# Fitting a minibinder to a rotifer lipid-recognition protein

How does a small protein grip a surface where greasy side chains sit beside charges, hydroxyls and exposed backbone? Covering the greasy parts is favorable, but polar groups stripped of water need new partners. That was the problem posed by the strands and loops of this target, an MD-2-related lipid-recognition domain-containing protein from Rotaria.

Target sequence, possibly a single domain: MISYLFMILISLAAVKGQYKFENCGTASDVIQLTHLEINPHPMKIPSSVIFSLHVDASADVISPIKTEFKLSKATWIGNIQVPCTDGVGSCTYDDWCVFCKTCSCPILAGKQIMNMPMEVSTSVPTGEYSVEIRLTSKTGQKGCVKITKIKVEK

Starting minibinder: QQEEAEKAVEAFLRAVKDFPVRSFEAYQLNGIYVFYAVFEKEEENGKKKKAVFAFYNPKENAIFIEDSEDFYYFPLKKQQ

Folding the sequences together gives this model.
């Protein structure tokens, strides 16, 4: 016996607490995120995590591509930006294509999947994080992606 | 003159004096002084790093460390 109400409740519970993404630039930005997978999520420390970024690029994006991470942690006084320390936190990189060694570069026009690996060590405070990833090519092509409700657990 | 800021740093340093602080950064948000601190401890399997947030509330003269099982509570420091 399977009730329609039971199936609805299971579906709602499965969606609750999941990470979310949005594009934080303008509609004219060359790089637009269309889908995101984070595996595994929640992140149990220590873990190796893959961010699978599915983007639509309206033109080829040629390196160097300046990459700015703004990492924030939810705390009892609000969201606190995590500073860049030893390559962890709100760090800036000169080139996405050097940072993401597993990504195809240049970022060709059309639908692209960028698999960004990340190691999350036991040194990382547990809790809920958000990250903003801002990309700027040398010719001024842009992308901005914001990911929220990222969970880091023991 | 920011005697309040000096008190916040002093309170933080006293709260963590027995821990091997490698580095910290400090700033203020909504009247609370925030410290992001990285500790480095020698263990059998090499060095281990841990990062924590510490919060000093000047109105209470108290420090709180979030998300650290080893530092959830620090003694209230009495200033003369």

All structures and binding effects here are model predictions, and experiments might disagree. Each variant was built on the best design so far and compared with it.

## L29K, V34A and F55M

These three swaps produced a large predicted loss. Binder L29 and V34 had rested against target I80, while F55 covered target T75, W76 and I77. The variant could not be placed reliably. Adding charge and trimming hydrophobic surface probably hurt, though no single swap could be blamed.

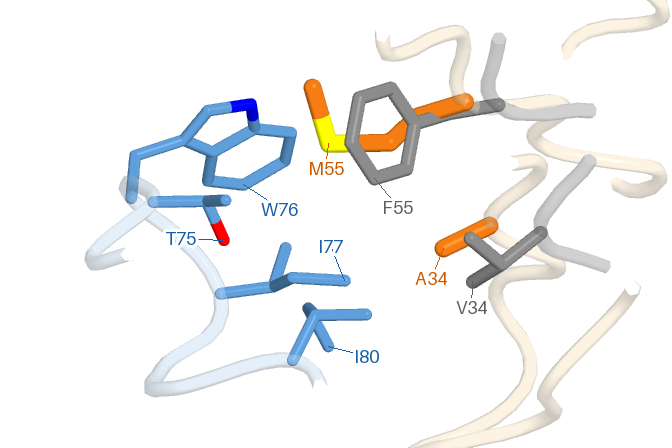
F55M and V34A near target T75, W76, I77 and I80, with old side chains gray, new ones orange and target residues blue. Throughout, dashed lines are the polar contacts of just the one model drawn; the discussion ignores those that don't recur across predictions.

## F55I

F55I alone made a far poorer predicted binder, with no dependable binding geometry. Isoleucine kept this third-strand position hydrophobic, which suggested that the target's T75–I77 loop needed the breadth or reach of the phenyl ring.

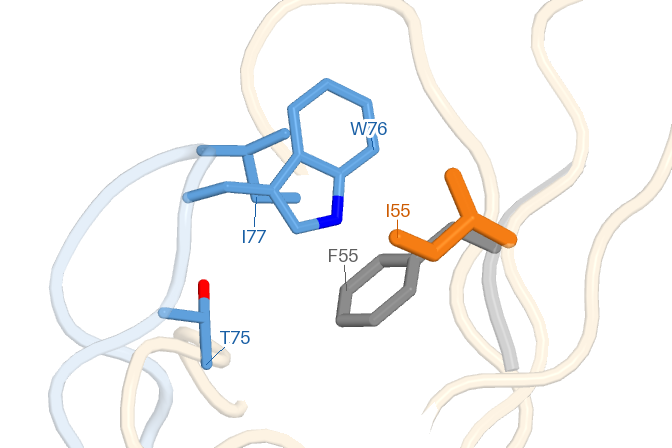
F55I beside target T75, W76 and I77, with the variant laid onto the earlier design's pose.

## Y27M, K50Y and D67H

Predicted binding held about level with this trio. Binder M27 lay against target P83, whereas Y27 had met I80. Binder Y50 only grazed target T122 and S123, and position 67 still had no lasting partner. Packing between binder F53 and target V82, and between binder E69 and target K154, disappeared. The swaps were not kept.

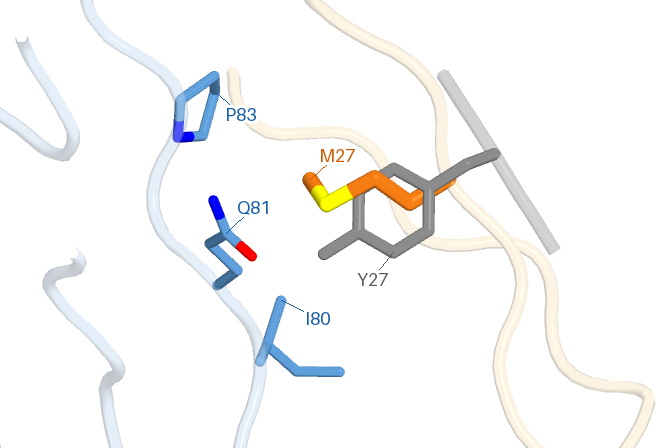
Y27M with target I80, Q81 and P83.

## E66Q, D67P and E69D

This combination was predicted to weaken binding. Binder E66 and E69 had formed salt bridges with target K73 and K154, respectively. Glutamine removes a charge, aspartate shortens a reach, and proline can distort a strand. Any might have mattered, but the variant's placement was too uncertain to tell.

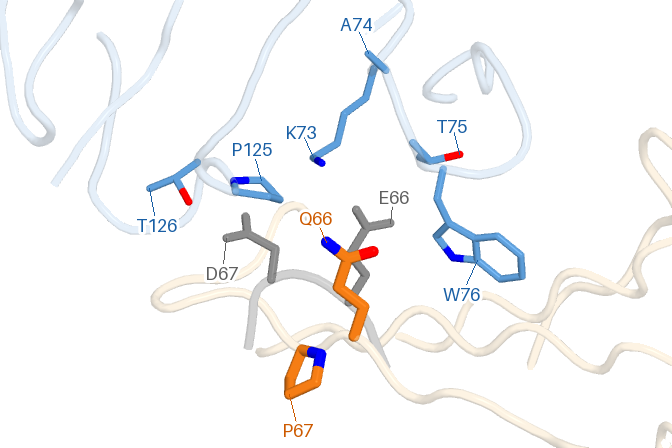
E66Q and D67P near target K73–W76, P125 and T126.

## L29H

L29H gave a better predicted binder and was carried forward. On the binder's first strand, leucine had touched target I80, while histidine reached both I77 and I80. Its flat ring may have spanned the two isoleucines while leaving a polar edge available to water.

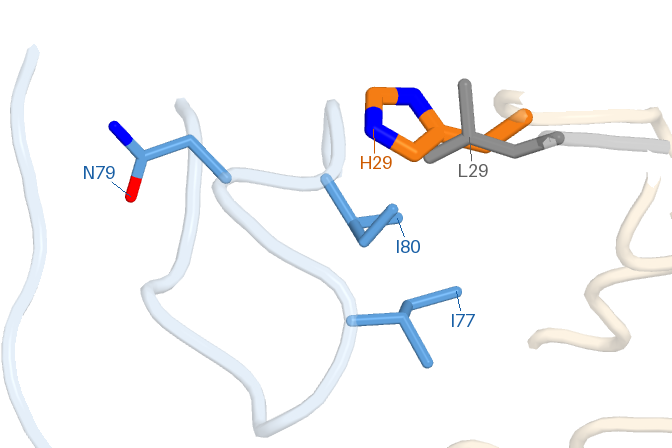
L29H beside target I77, N79 and I80.

## K49Y and E66P

The pair was predicted to destabilize the complex severely, and no clear arrangement emerged. Binder K49 had paired with target D86, and E66 had leaned on target T75. Losing the salt bridge or putting proline, which lacks a backbone hydrogen-bond donor, into the fourth strand could explain the result.

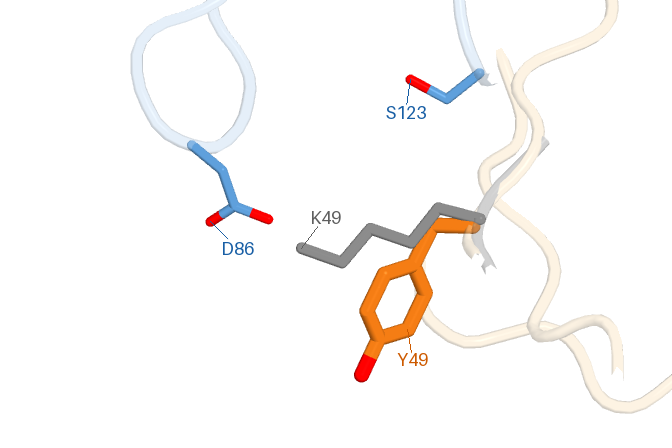
K49Y with target D86 and S123.

## K50Y

On its own, K50Y was inferior by the score. Binder K50 had merely brushed target S123, and the variant's position was uncertain, so contacts did not explain the loss. The same swap had been tolerated earlier, in a different sequence background.

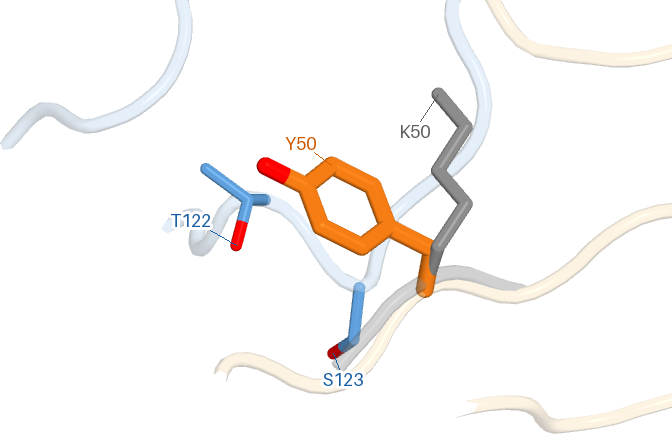
K50Y near target T122 and S123.

## V38Q

V38Q left predicted binding essentially unchanged and was set aside. The longer second-strand side chain settled against target T85, and binder Y36 picked up target P125. However, binder H29 lost target I77, and A51 lost its backbone hydrogen bond to target S123. These changes may have cancelled out.

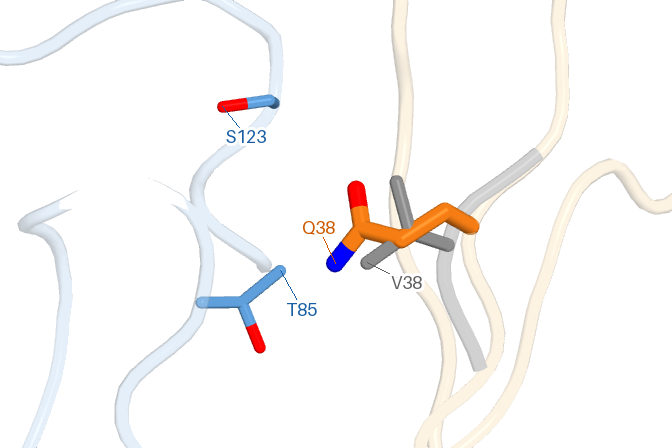
V38Q with target T85 and S123.

## V52F and F53Q

A steep predicted loss followed these neighboring swaps. On the binder's third strand, F53 had nestled against target K73, I80 and V82, while V52 hardly reached target P125. The new contacts could not be trusted. A polar amide seemed ill suited to that largely greasy patch, although the bulk of F52 may also have interfered.

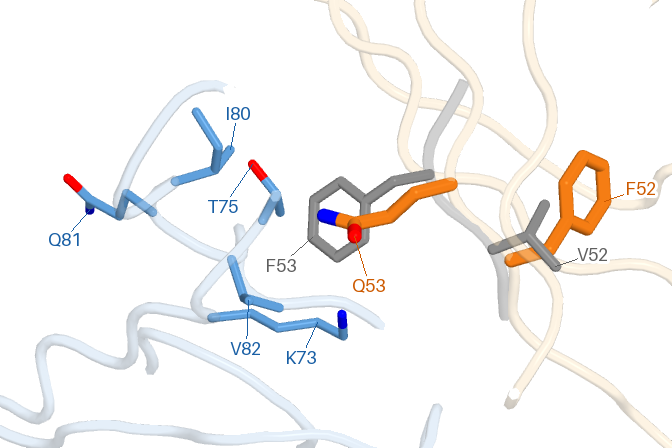
F53Q and V52F with target K73, T75 and I80–V82.

## Y36M

Y36M was predicted to weaken binding sharply. From the binder's second strand, tyrosine had covered target V82 and P83, and with methionine no convincing complex was found. Aromatic rings stack well on proline, a fit that a flexible chain probably could not reproduce.

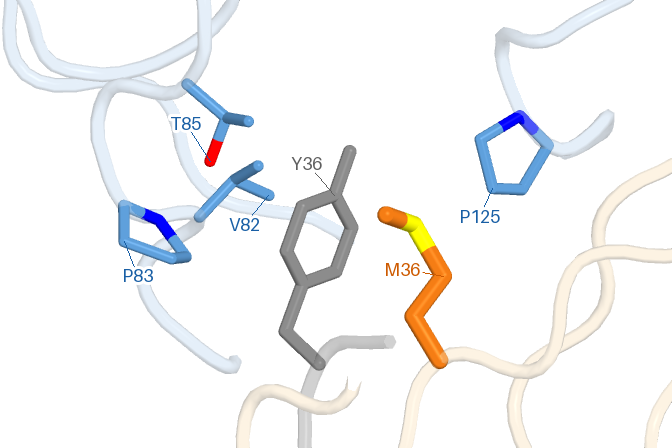
Y36M beside target V82, P83, T85 and P125.

## E4I and F64Y

These swaps roughly tied with the best design so far and were dropped. Position 4, in the binder's helix, had no persistent target contact either way. At binder position 64, both rings met target W76, so the extra hydroxyl apparently added little.

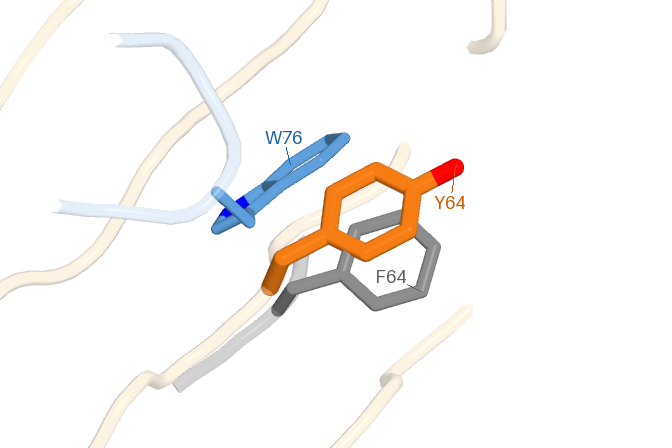
F64Y next to target W76.

## E25F

E25F brought neither a predicted gain nor a loss and was not retained. Glutamate and phenylalanine both lay against target P83 from the binder's first strand, suggesting that more hydrophobic surface alone offered little here.

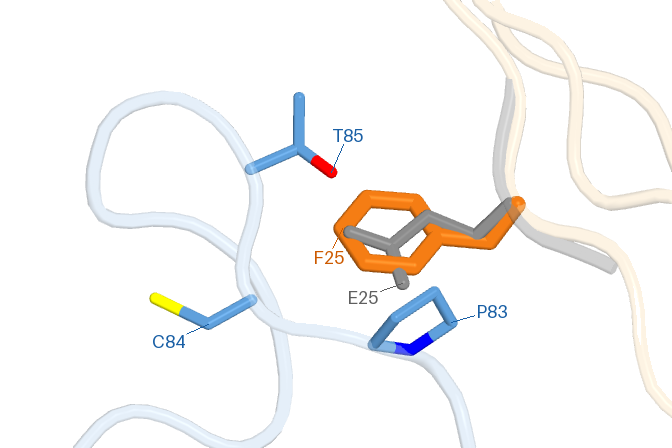
E25F with target P83, C84 and T85.

## E66D

By the score, E66D made no appreciable difference. Binder E66 had pressed against target T75, whereas the shorter aspartate just skimmed W76. That packing seemed dispensable, at least with the charge preserved. Glutamate stayed.

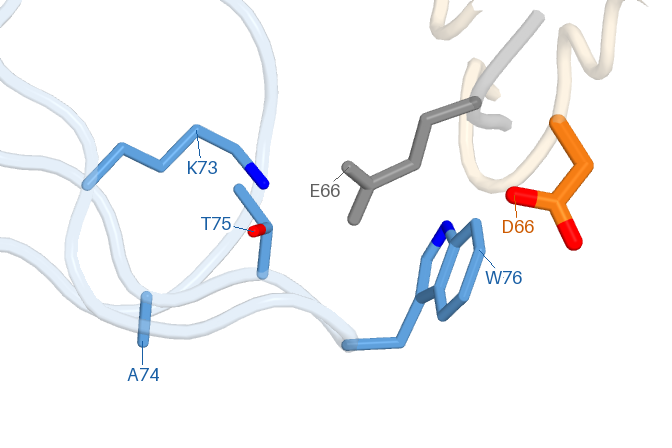
E66D near target K73–W76.

## R22V, S23H and Y36M

This variant was far inferior by the score and had no reliable placement. It removed binder R22, the salt-bridge partner of target D86, and enlarged S23 at the fringe of target T85. Y36M had already been damaging alone and might have accounted for the whole loss.

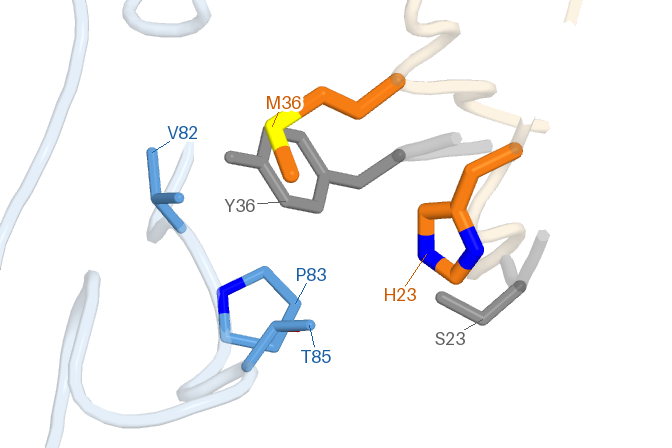
Y36M and S23H with target V82, P83 and T85.

## Y27S and F55T

Together, these made a much poorer predicted binder. In the best design so far, Y27 covered target I80 and P83 and hydrogen-bonded to the Q81 backbone, while binder F55 covered the target's T75–I77 loop. Two small polar residues probably left those surfaces bare, though the new geometry was unresolved.

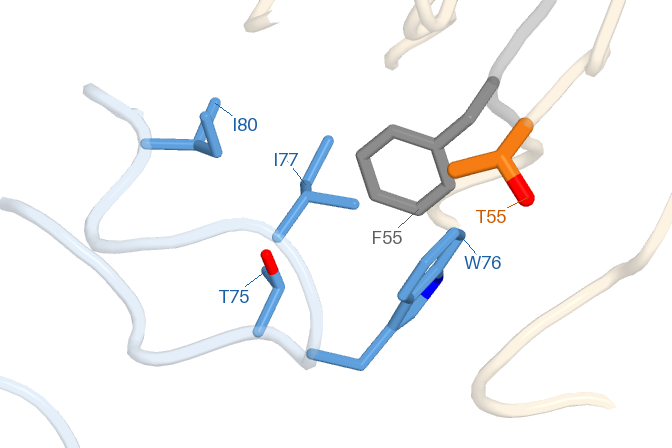
F55T beside target T75, W76, I77 and I80.

## S68D and F71L

This pair delivered a large predicted gain and was carried forward. Neither original residue had consistently engaged the target. Now D68, in a binder loop, sat against target T126, hydrogen-bonded to its side chain and backbone, and formed a salt bridge with K154. On the binder's fifth strand, L71 met target W76.

Elsewhere, binder E66 and E69 gained hydrogen bonds to the target's W76 backbone and T126, respectively, and binder K50 settled against target S123. Binder H29 let go of target I77, and F55 of W76. A carboxylate suits a cluster of donors and positive charge, and leucine suits an indole face, so either swap or both could have driven the gain.

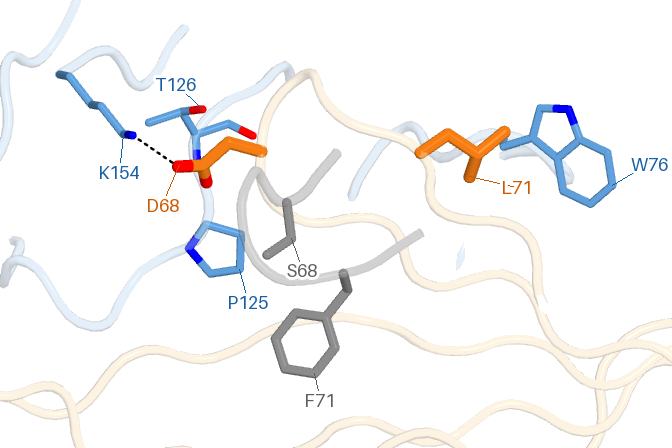
S68D and F71L with target W76, P125, T126 and K154, with the old binder laid onto the new pose.

## E25H, A51N and V52R

These swaps were predicted to stabilize the complex, and all were kept. Binder H25 stayed against target P83 and added hydrogen bonds to T85 and the C84 backbone, which phenylalanine's ring could not have supplied. Binder N51 preserved the backbone pairing with target S123 but gave up P125. Binder R52 took over that proline and hydrogen-bonded to the S123 backbone.

Binder Y36 also reached target T85, K49 replaced K50 against target S123, and E69 lost its bond to target T126. The added polar contacts plausibly helped, although no swap was tested alone.

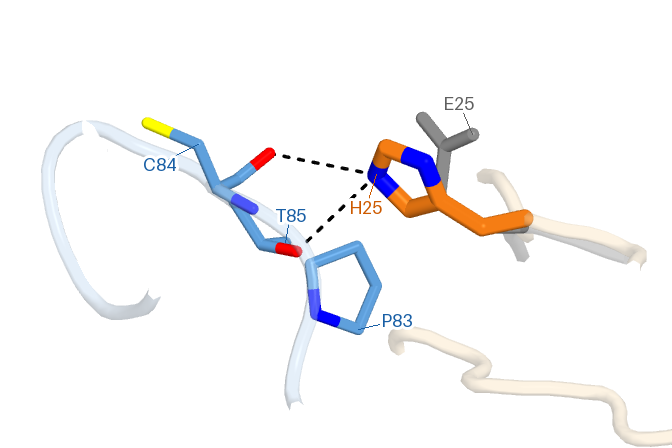
E25H beside target P83, C84 and T85.

## The final design

The overall best carried E25H, L29H, A51N, V52R, S68D and F71L. It was a far better predicted binder than the start, with a confidently modelled interface.

Final sequence: QQEEAEKAVEAFLRAVKDFPVRSFHAYQHNGIYVFYAVFEKEEENGKKKKNRFAFYNPKENAIFIEDDEDLYYFPLKKQQ

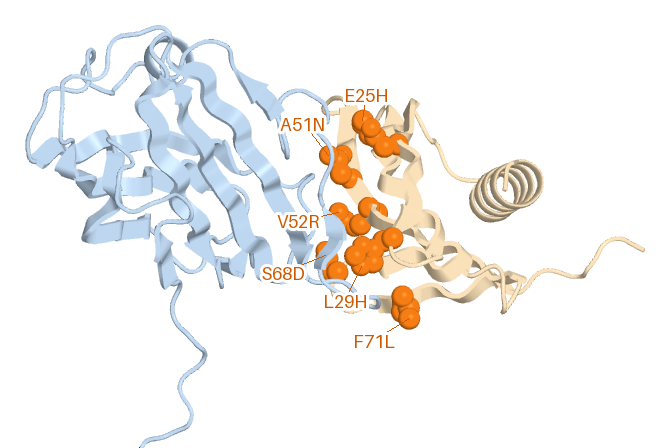
The final complex, with the target pale blue, the binder pale orange and side chains that differ from the start as orange spheres.

## What this target wants

The predictions favored an aromatic center on the binder's strands: Y36 against target V82 and P83, and F55 against T75 and I77. Single swaps supported both. Binder F53 and Y27 covered the area around target I80, though the evidence for F53 came from a paired swap, and one combination tolerated methionine at 27.

Around that center, the predictions preferred histidine to leucine at binder position 29. As groups, they favored an acid at 68 facing target T126 and K154 with leucine at 71 on W76, and hydrogen-bonding side chains at 25 and 52 alongside N51. Binder R22 and K49 supplied positive charge for target D86, and E66 negative charge for target K73.

The clearest things to avoid were nonaromatic replacements at binder positions 36 and 55, even hydrophobic ones. Combinations that put proline in the fourth strand or removed salt-bridging charges were also predicted to weaken binding.